Fifteen Single-Parent Design Rounds Against a HIT Domain Protein from Bacillota

The target was a HIT domain-containing protein from Bacillota, a member of the histidine triad family, whose best-known members act on nucleotides. The binder, a 93-residue minibinder, covered a surface built mostly from loops. Its centre was nonpolar, formed by the target's L105, L115, P116 and V118. Around this lay basic residues (K34, R36, K77) and acidic ones (D103, E131). All structures and binding outcomes described here were computed; none was measured in the laboratory.

Target sequence: MDCFYCTKDQRLLDLMIPMAEMTWSHVYLFRDQKHRGRCIVALKEHKDEIFQLSAEQRNGFFAEVSAVAEAIANLTKAGKINYAIYGDKVSHFHVHLVPKQVDGLQWGGPFTDTLPVVHLTDGEYQDLAKELLAELEPIAQREKLSLKAM

Starting binder sequence: SRPRRLTPQQAEDLIALLRRDFEEGRLELSARQLDALEARLRRGATVSYTTEPHEGKWYGILAIITGRRPVHYIFMPYPDPEQFRRLVERILR

Predicted starting complex, target first:
Amino acid sequence: MDCFYCTKDQRLLDLMIPMAEMTWSHVYLFRDQKHRGRCIVALKEHKDEIFQLSAEQRNGFFAEVSAVAEAIANLTKAGKINYAIYGDKVSHFHVHLVPKQVDGLQWGGPFTDTLPVVHLTDGEYQDLAKELLAELEPIAQREKLSLKAM
Amino acid sequence: SRPRRLTPQQAEDLIALLRRDFEEGRLELSARQLDALEARLRRGATVSYTTEPHEGKWYGILAIITGRRPVHYIFMPYPDPEQFRRLVERILR
């Protein structure tokens, strides 16, 4: 199996930090923090396209995306979350959640990955993940969603 | 670099550098984004920087912390990372 979302090997860990497991998804903190708080929500089952999900999977997955987006917005005070779904390089269905600040980096245009990576220290990553989980837990409870910290 | 709290004079000197680089076409941000950045710097900020190669170019990356989240990053292409370092260190000394 050549999909790193499925194998969860070092290729995944080089790009992102496991943060939480939900019913339909795994939630990851992305290592490139140019937009502070950027996460990925990846479908647990390997599906390549949104139309391959059952209605139950689709509805459940996007309820989880919505909860994670709200947690990010609460923590970062983002002016908008950009939701980006690609798949040209990694086909496994996943959503980038990219918090943007009003008049900040790439405000008013598309999200792009054309600039150098911004890494945090290990301690900063740990703190950010804890803060995001603390925001996400009450939202998951409100929405009756399963949430398990990783 | 280590984060350094700017004095008011250092903030004005940094603003002048950013404005000059913007006017010379070296900053990849809008005039509105620059105005917002200058206002943040005048209110007080802690600053650090690094340099990174990316796709055949060098970038100075300025991290601006205003005492609240989020951190703001400014990406400035330079042909020589030491040029960027020297300019910023003259301001922060």

In the starting model, F75 on the binder's strand 3 covered the nonpolar centre, with H54 and Y59 beside it on strands 1 and 2. R32 on helix 2 paired with the target's D103, and R69, in a loop, paired with E131. Each design below was compared with the parent, the best design up to that point.

1. The first design carried two changes, E28P in a loop and F75M on strand 3. Predicted affinity fell, and the starting design remained the parent. E28 had made only marginal contact with the target's L115, whereas F75 lay against K34, L105, L115, P116 and V118. The new complex was not modelled reliably enough to read its contacts. Methionine is also nonpolar, so a loss of nonpolar character does not explain the drop, and the two changes were not separated.

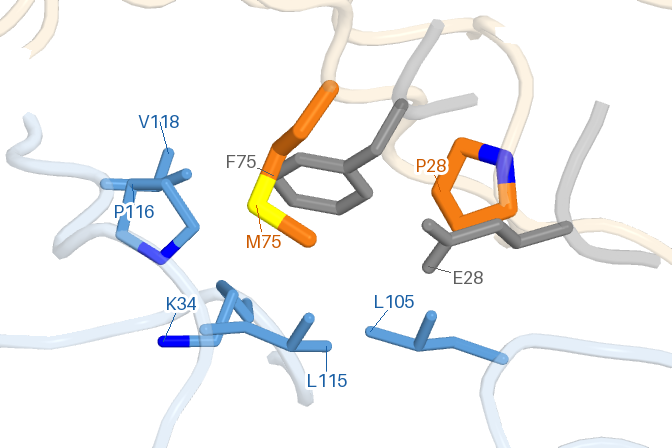
Close-up of E28P and F75M, with the old side chains gray, the new ones orange, and the target's K34, L105, L115, P116 and V118 blue. The close-ups each come from a single predicted structure, whose polar contacts are dashed; the text follows the consensus of the predictions, so the two can differ.

2. The next design changed two neighbours on strand 3, H72Y and Y73H. Predicted affinity rose, and this design became the parent. Y72 kept the contact with the target's Q101 and added G104, perhaps because tyrosine is the larger side chain. H73 still touched K34 and V118 and hydrogen-bonded to R36, and it gained a hydrogen bond to the backbone of K34. The pair was tested together, so the gain belongs to both.

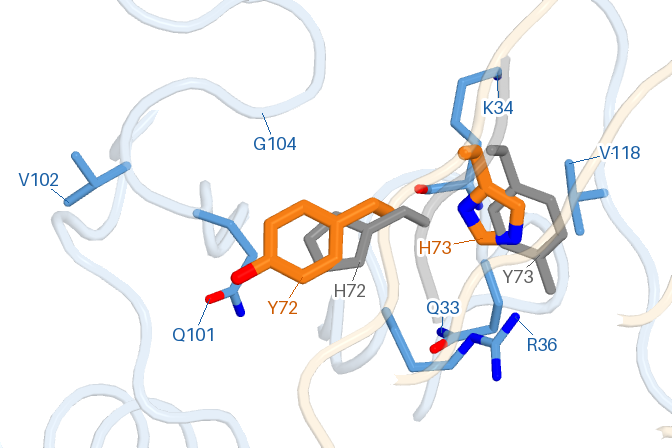
Close-up of H72Y and Y73H beside the target's K34, R36, Q101, G104 and V118.

3. H54K on strand 1 was combined with H73Y, which restored the original tyrosine. Predicted affinity fell sharply, and the parent was kept. H54 had rested on the target's L115 and P116 and hydrogen-bonded to the backbone of T114; the new contacts could not be read with confidence. A charged lysine probably suits that nonpolar patch poorly, though H73Y may have contributed.

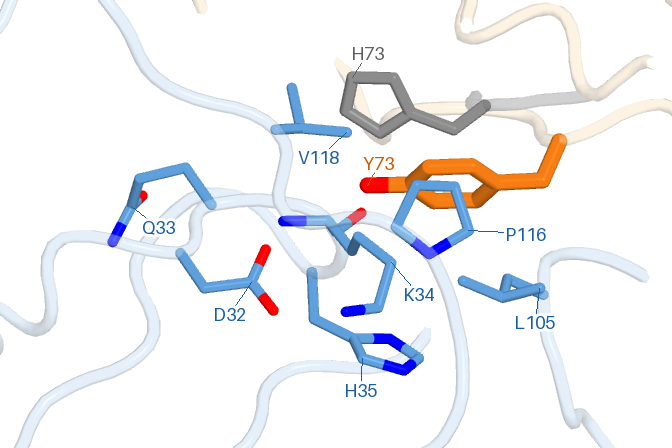
Close-up of H73Y near the target's K34, P116 and V118.

4. A single change, R90A, was made on helix 3. Predicted affinity was essentially unchanged, and the parent stayed in place. Neither the arginine nor the alanine had a lasting contact with the target, which probably explains why removing a large charged side chain mattered so little.

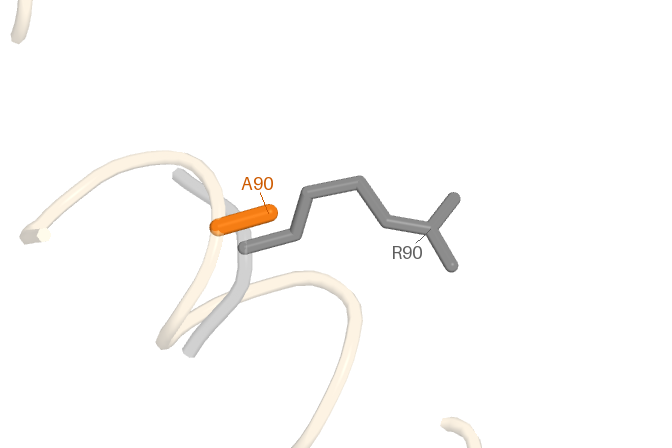
Close-up of R90A, where no target residue is close enough to be drawn.

5. Four changes came together: R32F and A36L on helix 2, Y59F on strand 2 and V71A on strand 3. Predicted affinity dropped by a large margin, so the parent was retained. In the parent, R32 paired with the target's D103, A36 also touched D103, Y59 lay on P116 and V71 on R36. No dependable contacts were available for the replacements. Phenylalanine cannot offer D103 a positive charge, a likely handicap, but the individual effects remain unknown.

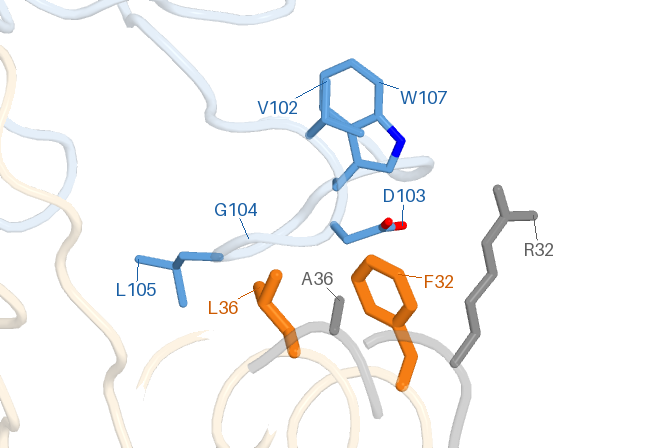
Close-up of R32F and A36L, laid onto the earlier design's pose, with the target's V102, D103, G104, L105 and W107.

6. L37M, also on helix 2, was tested alone. Predicted affinity rose, and the methionine was carried forward in a new parent. Neither side chain held a steady contact with the target, so the interface does not explain the gain.

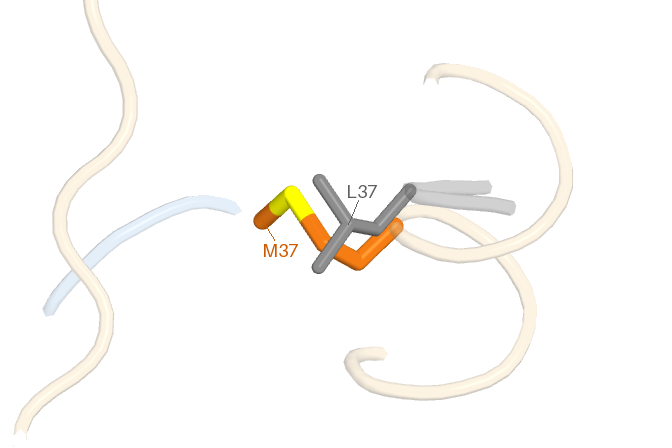
Close-up of L37M, where no target residue is close enough to be drawn.

7. F75H was another single change, at the centre of strand 3. Predicted affinity fell steeply, and the parent was unchanged. F75 had covered the target's K34, L105, L115, P116 and V118, while the histidine version gave no trustworthy picture of its contacts. Histidine is more polar than phenylalanine, which probably makes it a poor match for these mainly nonpolar neighbours.

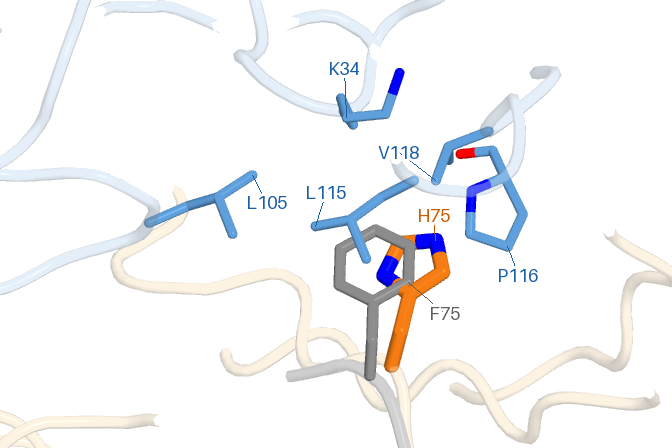
Close-up of F75H, laid onto the earlier design's pose, with the target's K34, L105, L115, P116 and V118.

8. Four changes clustered around the turn between strands 2 and 3: T66I, G67D, R69N and P70A. Predicted affinity rose, and all four entered the new parent. D67 formed a salt bridge with the target's K77, a plausible benefit from opposite charges. N69 replaced the arginine's salt bridge to E131 with a hydrogen bond and touched T76 as well as L75. A70 rested on K77, and I66 had no steady contact. The group's gain cannot be divided among its members.

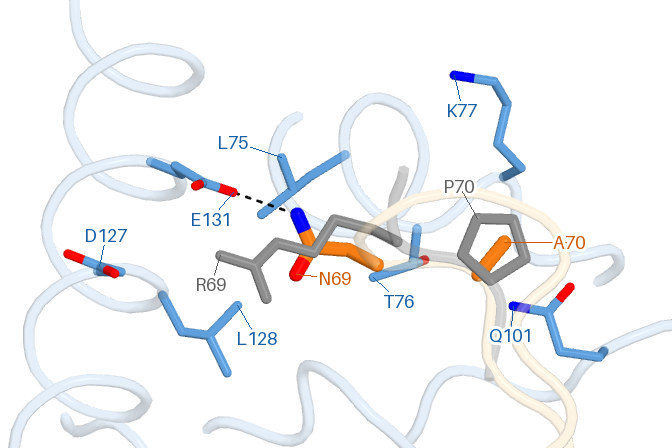
Close-up of R69N and P70A near the target's L75, T76, K77, Q101 and E131.

9. This design combined E28L, R32S, Q33M and F75Y. Predicted affinity fell heavily, and the parent held. R32 had paired with the target's D103, and Q33 had touched D103 and hydrogen-bonded to the backbone of G104; F75 had filled the nonpolar centre. The new contacts were too uncertain to interpret. Serine lacks the positive charge that arginine offered D103, one likely cost among several possible ones.

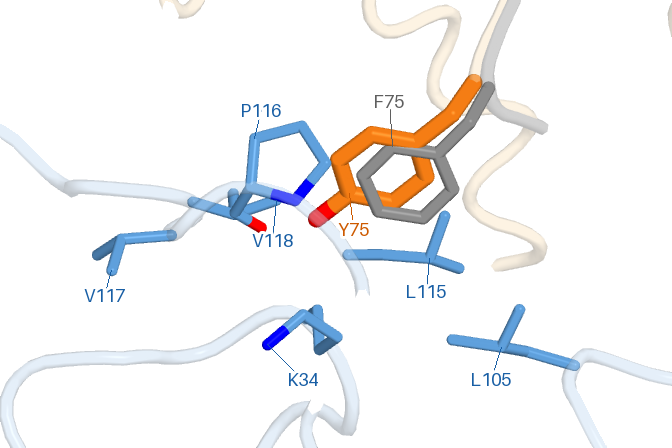
Close-up of F75Y, laid onto the earlier design's pose, with the target's K34, L105, L115, P116 and V118.

10. N69S in the loop was paired with F75I on strand 3. Predicted affinity stayed about level, and the parent was not replaced. S69 kept its hydrogen bond to the target's E131 but lost contact with T76. I75 still covered L105, L115 and P116, though no longer K34 or V118. Isoleucine's nonpolar character probably preserved enough of the central contact, while E52 gained contacts with H119.

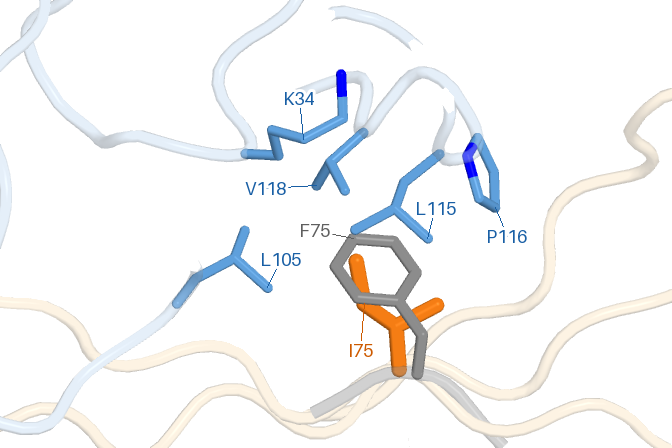
Close-up of F75I against the target's K34, L105, L115, P116 and V118.

11. E52L on strand 1 was joined by A70K on strand 3. Predicted affinity fell by a large amount, and the parent remained. E52 had hydrogen-bonded to the target's H119; L52 instead lay on P116 and V117. A70 had rested on K77, but K70 made only slight contact with Q101. Like charges on K70 and K77 may have worked against the new lysine, although E52L could equally have been responsible.

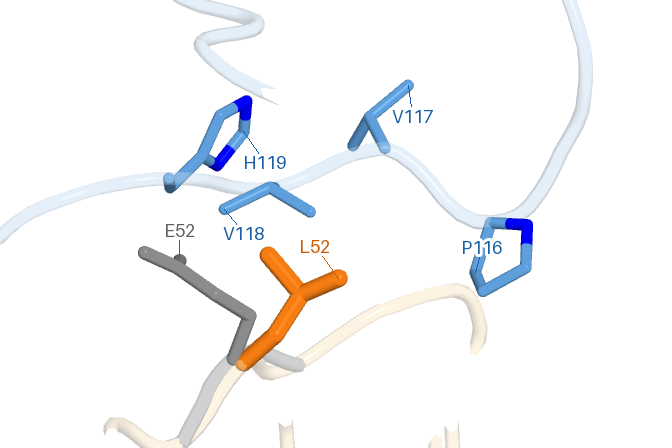
Close-up of E52L, with the old binder laid onto the new pose, beside the target's P116, V117, V118 and H119.

12. Four changes were made together: D21G on helix 1, P53E and H54Y on strand 1, and R90A on helix 3. Predicted affinity rose, and this design became the parent. Y54 kept the contacts with the target's L115 and P116, added T114, and hydrogen-bonded to the backbone of D113 instead of T114. Its larger aromatic ring may suit this patch. E53 only grazed P116, and positions 21 and 90 had no steady contact, but the gain was still shared by the set.

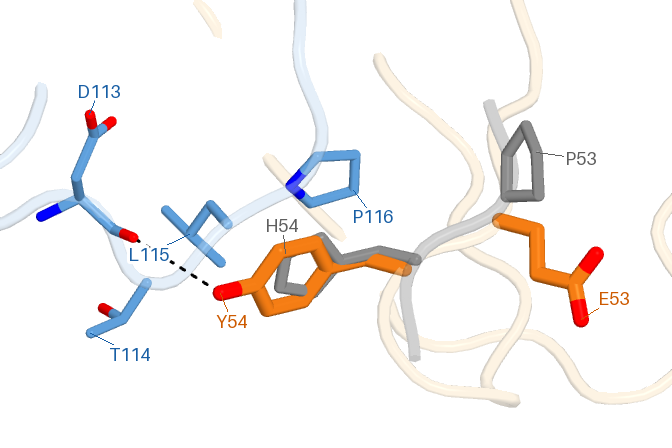
Close-up of P53E and H54Y near the target's D113, T114, L115 and P116.

13. E52V on strand 1 was combined with A70V, Y72R and H73Y on strand 3. Predicted affinity fell, leaving the parent in place. V52 still lay on the target's P116, and V70 touched T76 as well as K77. R72 kept Q101 and the hydrogen bond to the backbone of V102 but lost G104, while Y73 exchanged its hydrogen bond to the K34 backbone for one to R36. Losing the tyrosine ring at position 72 may have hurt, but nothing isolates it.

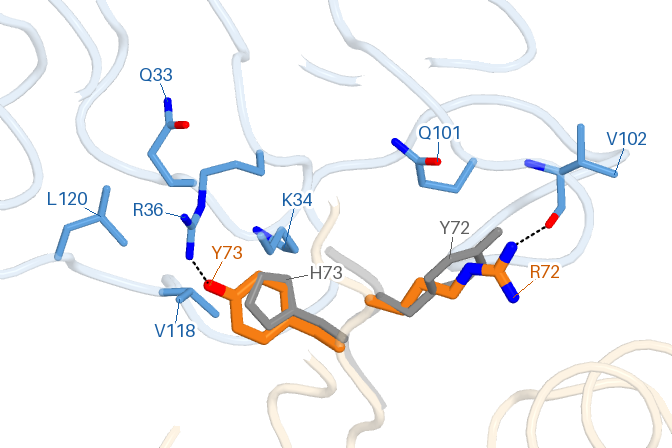
Close-up of Y72R and H73Y near the target's K34, R36, Q101, V102 and V118.

14. I61V was tested alone on strand 2. Predicted affinity was nearly the same, and the parent was retained. I61 had rested on the target's V118, and V61 made only a fringe contact there. Both side chains are nonpolar and similar in size, which probably kept the effect small.

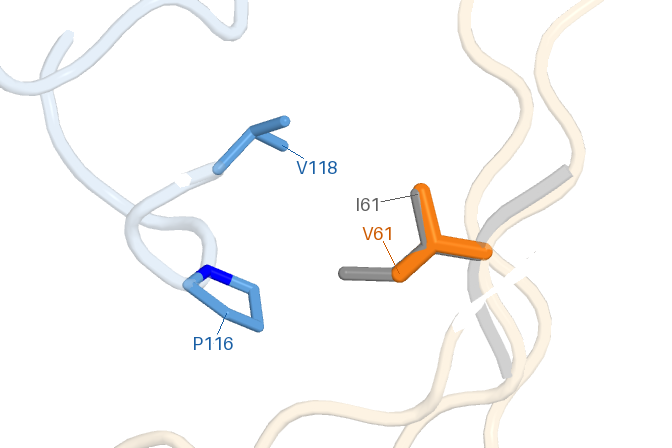
Close-up of I61V beside the target's P116 and V118.

15. R40Y on helix 2, I61P on strand 2, and V71A and F75E on strand 3 were combined. Predicted affinity fell far below the parent's, and the parent stood. R40 had made slight contact with the target's V102, I61 lay on V118, V71 on R36, and F75 across the nonpolar centre. The replacement contacts could not be resolved. A negative charge at position 75 probably fits poorly among L105, L115, P116 and V118, but the other changes may also have contributed.

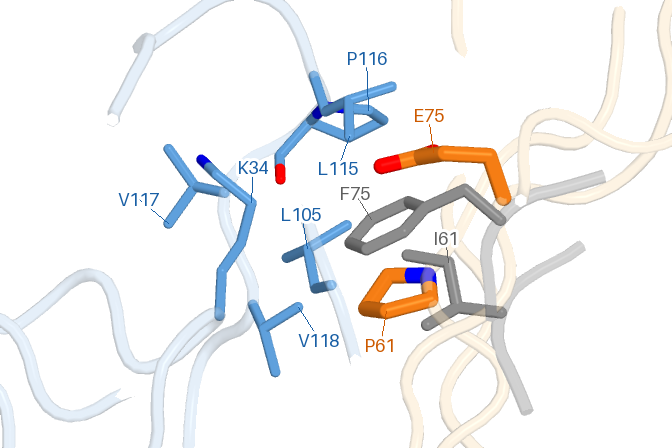
Close-up of I61P and F75E, laid onto the earlier design's pose, with the target's K34, L105, L115, P116 and V118.

The best design overall was therefore the twelfth, with a predicted affinity far above that of the starting binder.

Final binder sequence: SRPRRLTPQQAEDLIALLRRGFEEGRLELSARQLDAMEARLRRGATVSYTTEEYEGKWYGILAIIIDRNAVYHIFMPYPDPEQFRRLVEAILR

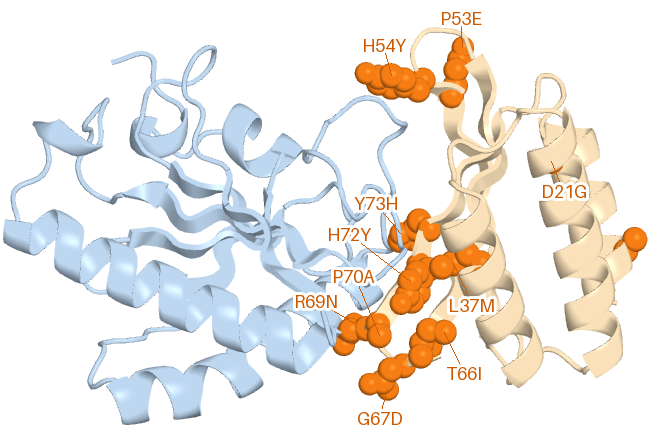
The whole final complex, with the target pale blue, the binder pale orange, and the side chains that differ from the start shown as orange spheres.

For this target, the predictions favor a nonpolar side chain at binder position 75, facing L105, L115, P116 and V118. Phenylalanine served best; isoleucine, tested with N69S, was about equal, and methionine did worse alongside E28P. Histidine alone was strongly unfavorable, and tyrosine and glutamate appeared only in designs that fell sharply. Beside it, position 54 appears to suit an aromatic tyrosine better than lysine, and position 61 accepts isoleucine or valine.

At the edges, charge and polarity seem to matter more. R32 and Q33 serve D103 and G104, and every design that replaced R32 fell sharply, though always with other changes present. Near E131 and K77, the final model used R68 and N69 for the former and a small A70 against the latter; lysine at 70 is best avoided, with the caveat that it was tested only beside E52L. Y72 and H73 form a favorable pair against Q101, G104 and K34, and designs returning position 73 to tyrosine lost predicted affinity, again in company. Keeping E52 is the cautious choice, since both replacements came in weaker-scoring combinations. Position 90, away from the interface, tolerates alanine, while the benefit of M37 remains unexplained by contacts.